Researcher: The target is a transcriptional regulator from Hyphomicrobiales, possibly just one domain of it: MLYIGPMAKRHDTGLSLALKAMGTAEKLATELRITPQAVSQWEKVPLTRVFDVERATGISRHQLRPDFFGERPEAMA

The starting antibody Fv, numbered sequentially along each chain (H: heavy, L: light, target residues unprefixed), is: VH: EVQLVESGGGLVQPGGSLRLSCAASGFTSSDYILHWVRQAPGKGLEWVGLIIFGADPTIYDPKFQDRATISADNSKNTAYLQMNSLRAEDTAVYYCARQVSYTLKYWGQGTLVTVSS VL: DIQMTQSPSSLSASVGDRVTITCRASRDIFEYLNWYQQKPGKAPKVLIYYTDRLQEGVPSRFSGSGSGTDYTLTISSLQPEDFATYYCLQDFNEELTFGQGTKVEIK

The predicted pose of the binder on its target:
């Protein structure tokens, strides 16, 4: 019997925030005009999609990919 | 009108370095993804890497990671490609291209780098 | 690291021919596959994005299809201006990969 469940890779904070904002991977995929299978394979929001995801979800690029944006100058609120 | 213009090509010696520029004009947003793509004479297109204007994160094809640096001057809407330790196989036309959503929609005319003794 | 293999590397065709070019990815790329046309001395020009979406201004004789690892560009009735080199590009992950190109020559 083969067990297939969620992998630790799907627990990236930025990706999790994007999925939570949309409710499901399917809704995120629909908004981005891609397949749910494509979204389900992401370990992180791809850097080349970061603006599209930010626009779709309202989750900032700094939250989506802090490894690339989180240490750059943040504006005062 | 969006326009991209590469410059800085020319003849260099093996082992030398080069800095290419890609000046952008005619668009209103400074938040965009810019790619460097090269093409050796008679050969295919080869992706070098990208930069995202603003916070300036970069990604490279691993074959260039140790000797290429992509950077930007956001105030001038200009991206740069620095390449070190040049070899004959680095001879190519170097293009910059701006990504719009899912495509490399805008391309410059290319600048030729020739690495020869 | 996703590898893209185009076939054929070149082909000879006549005006009016139906031309088919294929691209195979080393793994599923979930329809993140684009097609570019390049004429000698010119920069590439996007024809098709996301497998089958025609770029504005591109003639309807160009079409794309595919899924999984296998993708196809079709020119339904080749025109004189279509003699060029064609490249696929995967942009599924953060490291983009071009196919090696397919040169379409006049027969």
């Amino acid at each position: 019997m083969l067990y297939i469940g969620p992998m630790a890779k799907r627990h990236d904070t930025g990706l999790s925030l994007a999925l939570k904002a949309m409710g499901t991977a399917e809704k995120l995929a629909t908004e981005l005009r891609i397949t749910p299978q494509a979204v389900s394979q992401w370990e992180k929001v791809p850097l080349t999609r970061v603006f599209d995801v930010e626009r779709a979800t309202g989750i900032s690029r700094h939250q989506l990919r802090p490894d690339f944006f989180g240490e750059r100058p943040e504006a005062m609120a | 009108e969006v326009q991209l213009v590469e410059s800085g090509g020319g003849l260099v010696q093996p082992g030398g370095s080069l800095r290419l520029s890609c000046a952008a004009s005619g668009f209103t947003s400074s938040d965009y993804i810019l790619h460097w793509v090269r093409q050796a004479p008679g050969k295919g297109l080869e992706w070098v890497g990208l930069i995202i204007f603003g916070a300036d994160p970069t990604i490279y094809d691993p074959k260039f990671q140790d000797r290429a640096t992509i950077s930007a001057d956001n105030s001038k809407n200009t991206a740069y490609l620095q390449m070190n330790s040049l070899r004959a196989e680095d001879t190519a036309v170097y293009y910059c291209a701006r990504q719009v959503s899912y495509t490399l929609k805008y391309w410059g005319q290319g600048t030729l780098v020739t690495v020869s003794s | 690291d996703i590898q893209m293999t185009q076939s054929p590397s070149s082909l000879s065709a006549s005006v009016g021919d139906r031309v088919t070019i294929t691209c195979r990815a080393s793994r599923d790329i979930f329809e993140y596959l684009n097609w570019y046309q390049q004429k000698p001395g010119k920069a590439p020009k996007v024809l098709i994005y996301y497998t089958d979406r025609l770029q504005e201004g591109v003639p309807s004789r160009f079409s794309g299809s595919g899924s999984g690892t296998d993708y196809t560009l079709t020119i339904s009735s080749l025109q004189p201006e279509d003699f060029a080199t064609y490249y696929c590009l995967q942009d599924f992950n953060e490291e983009l990969t071009f196919g090696q190109g397919t040169k379409v020559e006049i027969k």

Modeller: Every structure, gain, loss and unchanged result here is computed rather than measured.

Researcher: What does H:Y102L do in CDR-H3?

Modeller: Predicted binding is stronger, and this mutant becomes the parent sequence. H:Tyr102 lies against Arg49 and hydrogen-bonds to the Leu32 backbone. Leucine gives up that bond but keeps the Arg49 contact, while neighboring H:Ser101 gains a hydrogen bond to Asp52. The smaller side chain may let the loop settle more favorably.

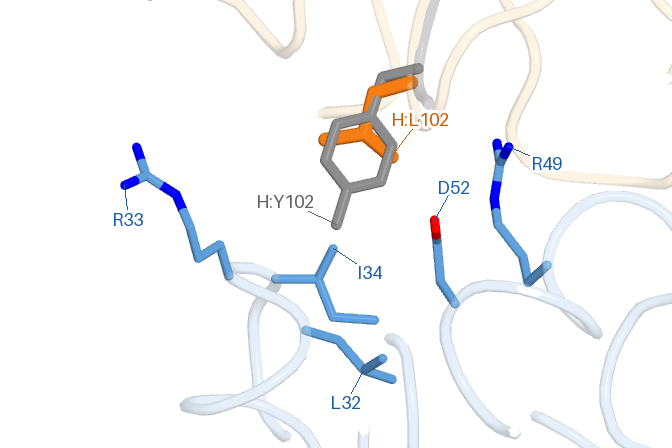
H:Y102L near Leu32, Arg49 and Asp52, with the old side chain gray, the new one orange and target residues blue. Each close-up shows one of several predicted models, with close polar atoms joined by dashes; the text follows the consensus of the predictions, so the two can differ.

Researcher: What about H:I33F/H:T58I?

Modeller: The pair comes out behind in the prediction and is dropped. In CDR-H1, H:Phe33 keeps isoleucine's contacts with Thr48 and Phe51 and adds Leu47. In CDR-H2, H:Ile58 loses threonine's glancing contact with Phe68. The ring may be too bulky, but neither mutation can be blamed individually.

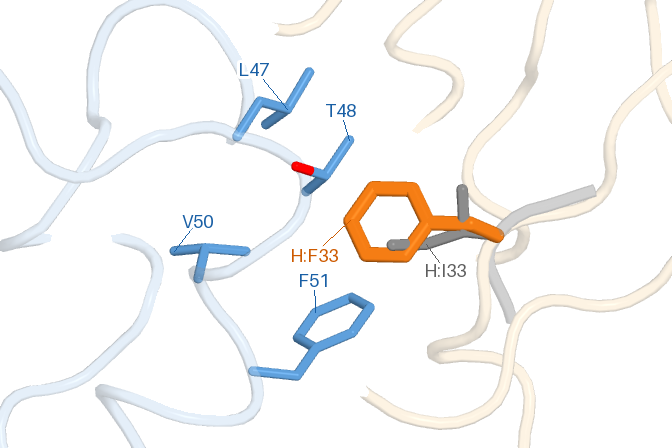
H:I33F with Leu47, Thr48 and Phe51.

Researcher: How does L:Y32F fare in CDR-L1?

Modeller: It is expected to enhance affinity greatly and joins the parent sequence. Both rings rest against Ile34 and Arg49, but phenylalanine also restores an Ala38 contact present in the starting design, and H:Ser101 gains a backbone hydrogen bond to Arg49. Removing the hydroxyl plausibly suits a nonpolar patch formed by Ile34, Ala38 and the hydrocarbon stretch of Arg49.

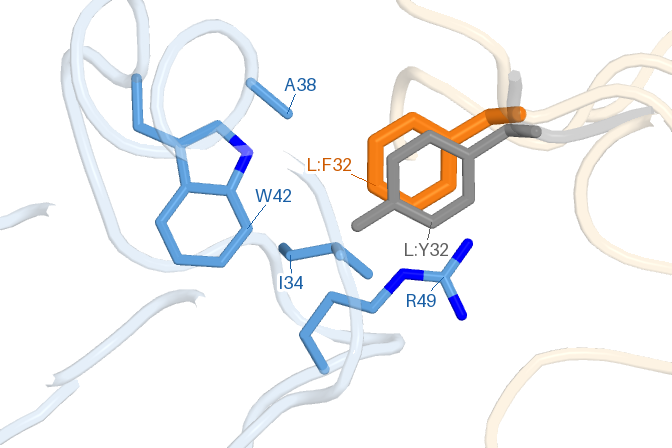
L:Y32F with Ile34, Ala38, Trp42 and Arg49.

Researcher: And L:E94H in CDR-L3?

Modeller: This is a far poorer predicted binder, so glutamate stays. L:Glu94 sits against Pro46 and Leu47, hydrogen-bonds to the Leu47 backbone and forms a salt bridge with Arg65. Histidine lacks the negative charge, which may matter, but the mutant cannot be placed reliably on the target, leaving its contacts unknown.

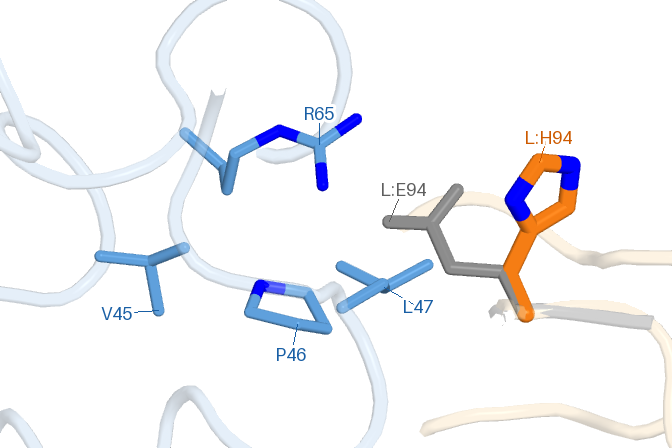
L:E94H overlaid on the parent sequence's pose, near Pro46, Leu47 and Arg65.

Researcher: What happens with H:I33M/L:F92N?

Modeller: The mutant comes out ahead in the prediction, and both mutations are carried forward. H:Met33 keeps the Thr48 contact but loses Phe51. In CDR-L3, L:Phe92 only grazes Gln41, whereas asparagine hydrogen-bonds to it. Exchanging an underused hydrophobic ring for a polar partner could explain the gain, though the two contributions cannot be separated.

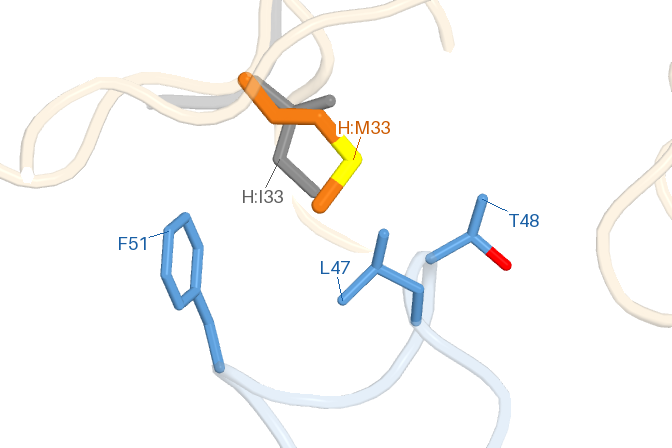
H:I33M with Leu47, Thr48 and Phe51.

Researcher: What is the effect of H:I52L in CDR-H2?

Modeller: Predicted binding is about the same, and the parent sequence stands. Either isomer nestles against Leu47, Phe51 and Phe69, suggesting that this hydrophobic patch accepts different branching. Elsewhere, H:Ile59 loses contact with Phe68 and H:Leu102 with Arg49, at no evident cost.

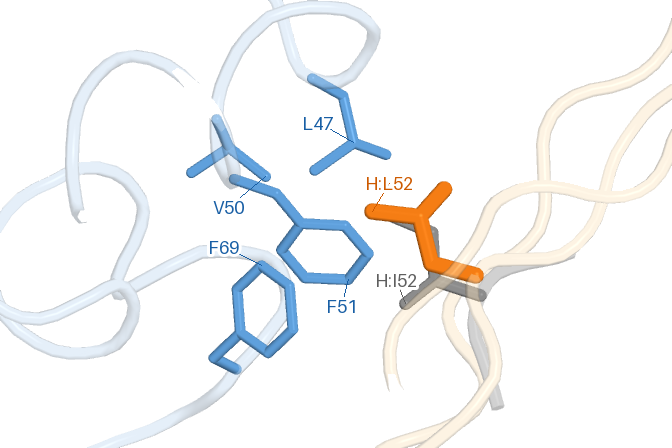
H:I52L with Leu47, Phe51 and Phe69.

Researcher: How about L:E94D?

Modeller: Expected affinity is essentially unchanged, so the mutation is not kept. The shorter aspartate loses the Arg65 salt bridge but still touches Pro46 and Leu47 and bonds to the Leu47 backbone. It adds hydrogen bonds to the backbone and side chain of Thr48, which may compensate.

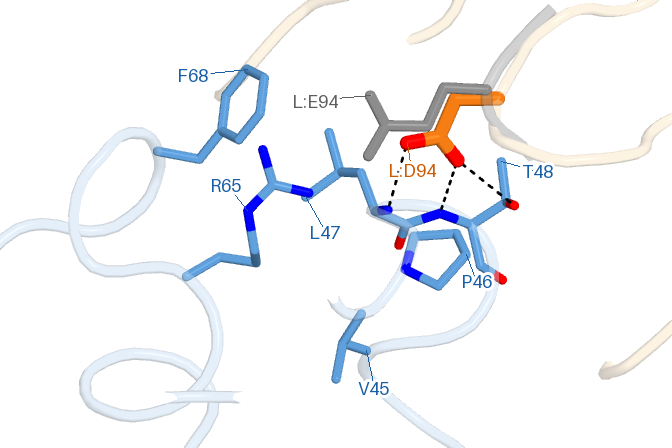
L:E94D with Pro46, Leu47, Thr48 and Arg65.

Researcher: What does L:R53K/L:N92R give?

Modeller: It comes out level in the prediction, and neither mutation is adopted. In CDR-L2, L:Lys53 loses arginine's hydrogen bond to the Arg33 backbone and still holds a positive charge against that positive residue. L:Arg92 bonds to Gln41 as asparagine does. New hydrogen bonds from L:Tyr49 to Arg33 and L:Tyr50 to Thr35 may offset the losses, which include the contact between H:Leu102 and Arg49.

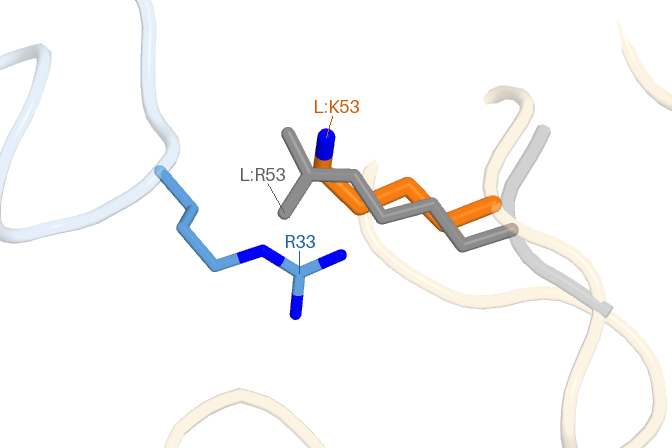
L:R53K beside Arg33.

Researcher: And L:E94I?

Modeller: Predicted binding is weaker, and the parent sequence is retained. Isoleucine merely brushes Leu47, without glutamate's Pro46 contact, backbone hydrogen bond or Arg65 salt bridge. Taken with the aspartate result, this suggests that the site favors a carboxylate able to accept hydrogen bonds, despite its nonpolar neighbors.

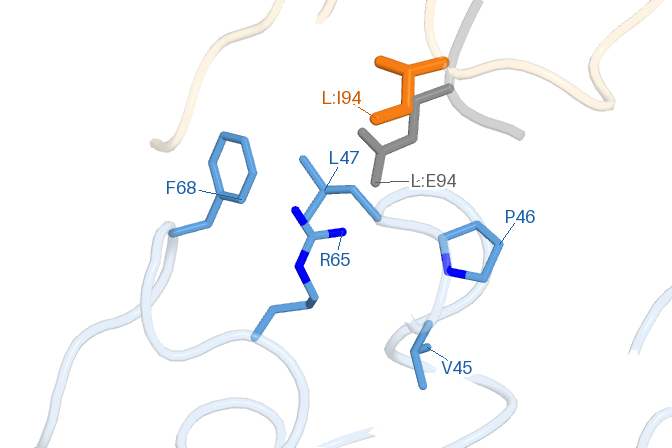
L:E94I with Pro46, Leu47 and Arg65.

Researcher: How does L:F32S compare?

Modeller: It is expected to reduce affinity sharply and is discarded. Serine loses the ring's contacts with Ile34 and Ala38 and scarcely reaches Arg49. L:Asp91 also loses its backbone hydrogen bond to Arg49, although L:Tyr50 gains a bond to Thr35. Given the tyrosine result as well, the position seems to need both bulk and nonpolar character.

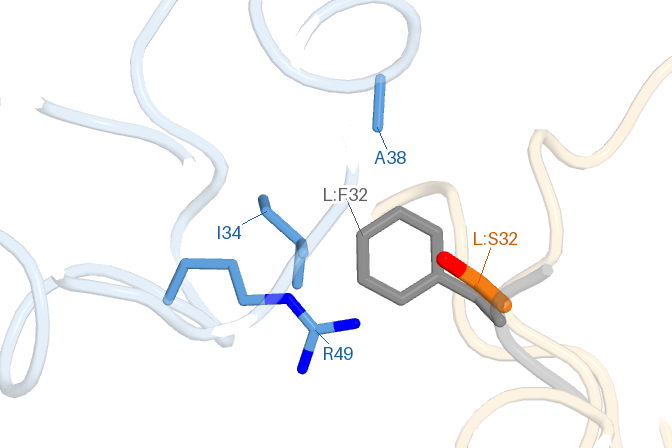
L:F32S with Ile34, Ala38 and Arg49.

Researcher: What about H:S101Y in CDR-H3?

Modeller: The mutant is a comparable predicted binder, so serine remains. Tyrosine trades serine's hydrogen bonds with Arg49 and Asp52 for one to the Leu32 backbone, and leans on Arg33 and Asp52. Meanwhile H:Leu102 loses a contact with Ile34. The new interactions appear roughly to balance the old.

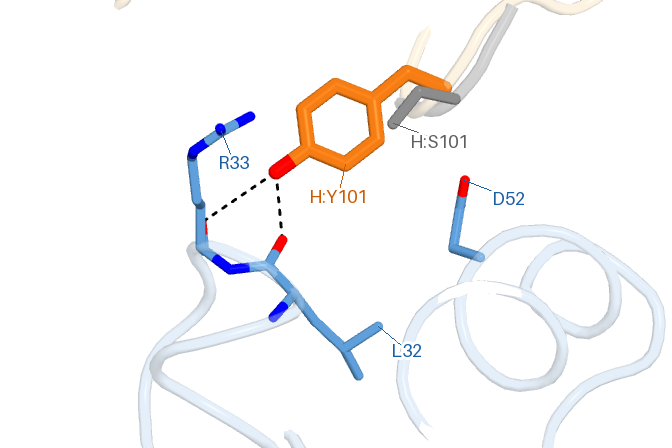
H:S101Y with Leu32, Arg33 and Asp52.

Researcher: What comes of H:P57L/H:Q99V?

Modeller: This pair falls far behind in the prediction and is dropped. In CDR-H2, H:Leu57 keeps proline's contacts with Phe68 and Phe69 but loses Leu47. In CDR-H3, valine's short nonpolar side chain cannot replace the hydrogen bond from H:Gln99 to the Thr48 backbone. H:Ile59 also loses Phe68, and H:Ser101 its bond to Asp52. Both loops may shift, and either mutation could be responsible.

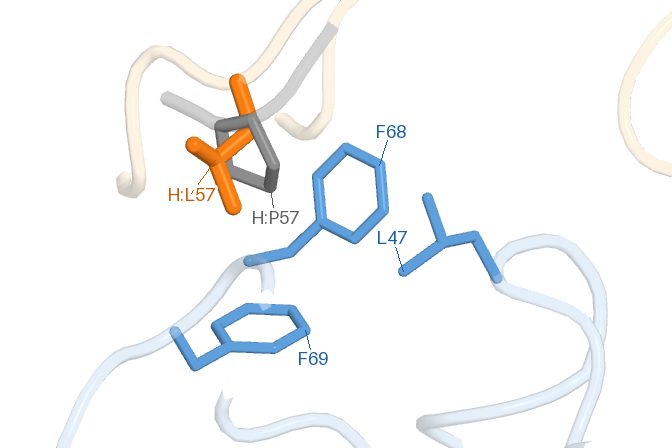
H:P57L with Leu47, Phe68 and Phe69.

Researcher: What does L:F30Y do in CDR-L1?

Modeller: Predicted binding hardly moves, and phenylalanine stays. Both rings lie along Gln37, Ala38 and Gln41 on a target helix. These fairly polar surroundings may accommodate a hydroxyl more easily than the patch beneath L:Phe32.

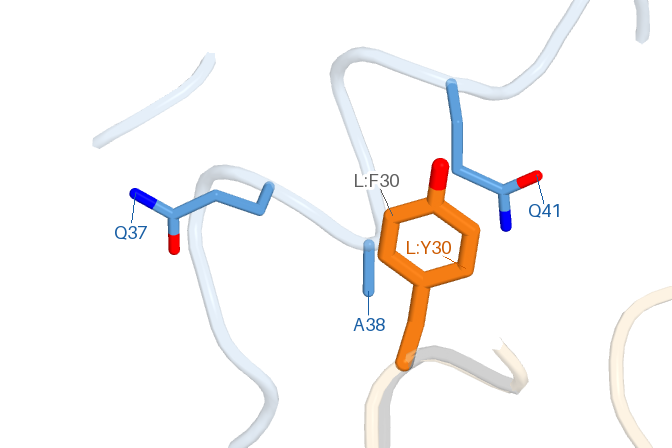
L:F30Y with Gln37, Ala38 and Gln41.

Researcher: And L:Y50F in CDR-L2?

Modeller: No clear change in affinity is expected, so the parent sequence holds. Phenylalanine loses tyrosine's hydrogen bond to the Thr35 backbone, but keeps the Ile34 contact and rests against Thr35. That bond seems dispensable while the ring remains.

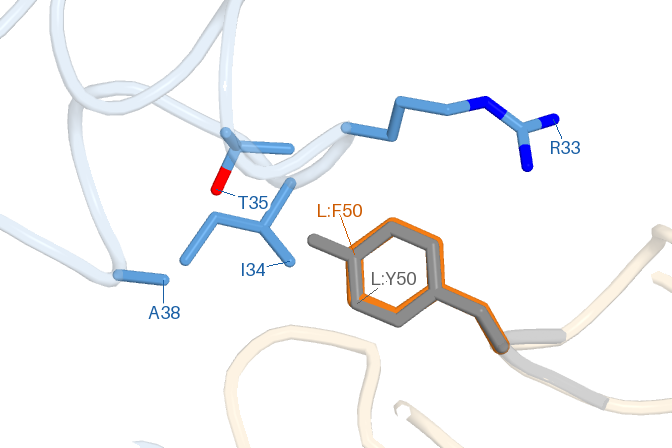
L:Y50F with Ile34 and Thr35.

Researcher: How does H:I52V fare?

Modeller: It roughly ties with the parent sequence in the prediction and is not adopted. Although smaller, valine still reaches Leu47, Phe51 and Phe69, and H:Met33 picks up a Leu47 contact. As with leucine, hydrophobic character seems to count for more than exact shape.

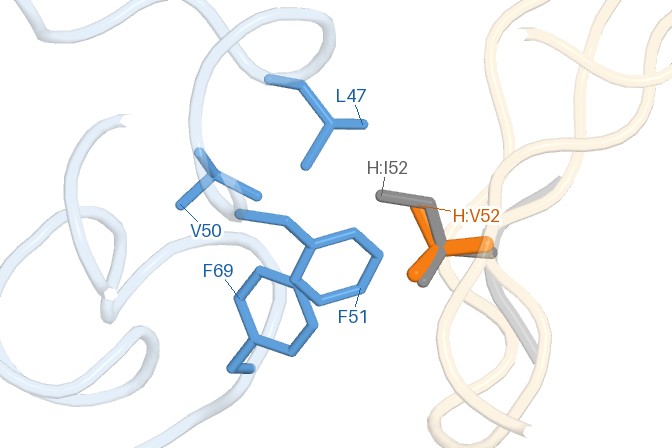
H:I52V with Leu47, Phe51 and Phe69.

Researcher: What about H:D31W/L:E94L?

Modeller: That mutant is a poorer predicted binder and is set aside. In CDR-H1, H:Trp31 touches Phe51 and Arg61 but forfeits aspartate's salt bridge to Arg61. L:Leu94 contacts Leu47 and Thr48 without glutamate's backbone hydrogen bond or Arg65 salt bridge. Nonpolar contact apparently cannot replace these polar interactions, though the share due to H:D31W is unknown.

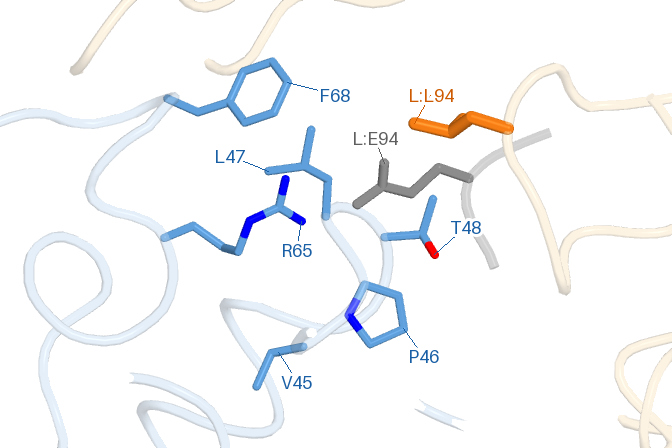
L:E94L with Leu47, Thr48 and Arg65.

Researcher: And H:A55G in CDR-H2?

Modeller: Predicted binding is much the same, and alanine is retained. Glycine removes the methyl group that touches Phe69 and makes no lasting target contact, so that interaction probably contributes little.

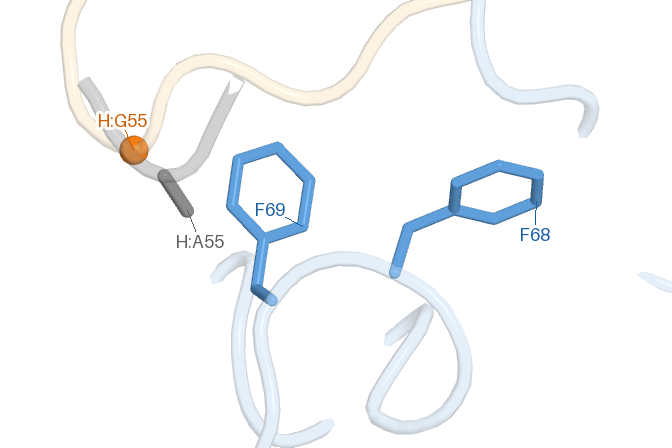
H:A55G with Phe68 and Phe69.

Researcher: Which design is best overall?

Modeller: The one carrying H:I33M/H:Y102L/L:Y32F/L:F92N. Its predicted binding is far stronger than the starting antibody's, and its interface is modelled with confidence. Its sequence is: VH: EVQLVESGGGLVQPGGSLRLSCAASGFTSSDYMLHWVRQAPGKGLEWVGLIIFGADPTIYDPKFQDRATISADNSKNTAYLQMNSLRAEDTAVYYCARQVSLTLKYWGQGTLVTVSS VL: DIQMTQSPSSLSASVGDRVTITCRASRDIFEFLNWYQQKPGKAPKVLIYYTDRLQEGVPSRFSGSGSGTDYTLTISSLQPEDFATYYCLQDNNEELTFGQGTKVEIK

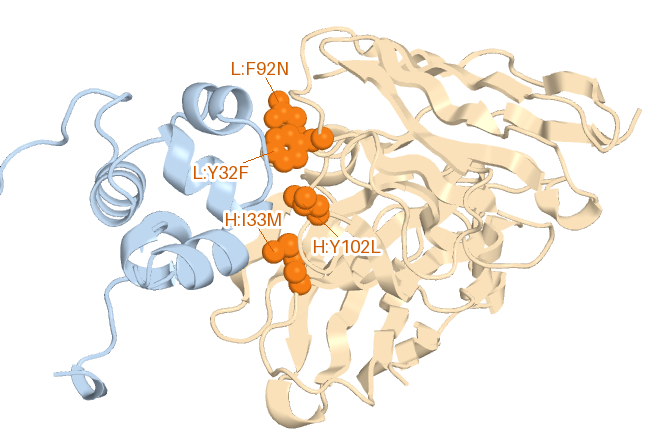
The whole final complex, with the target pale blue, the binder pale orange and side chains that differ from the start as orange spheres.

Researcher: What does this target want from a binder?

Modeller: The predictions most clearly favor two features. One is a large nonpolar ring, L:Phe32, against Ile34, Ala38 and Arg49. The other is an acidic residue, L:Glu94 or aspartate, bonding to the backbone around Leu47. They also prefer H:Leu102 to tyrosine beside Arg49, which forms a salt bridge with L:Asp91.

H:Ile52, H:Pro57 and H:Ile59 cover the hydrophobic patch of Leu47, Phe51, Phe68 and Phe69, with leucine or valine serving about equally in place of H:Ile52. Support for H:Met33 and a hydrogen-bonding residue such as L:Asn92 comes only from paired mutations, as does the case for keeping H:Asp31, H:Pro57 and H:Gln99. L:Phe30, L:Tyr50, H:Ala55 and H:Ser101 tolerate the replacements tried.

Above all, the predictions argue against replacing L:Phe32 with a small or hydroxyl-bearing side chain, or L:Glu94 with histidine or an aliphatic one.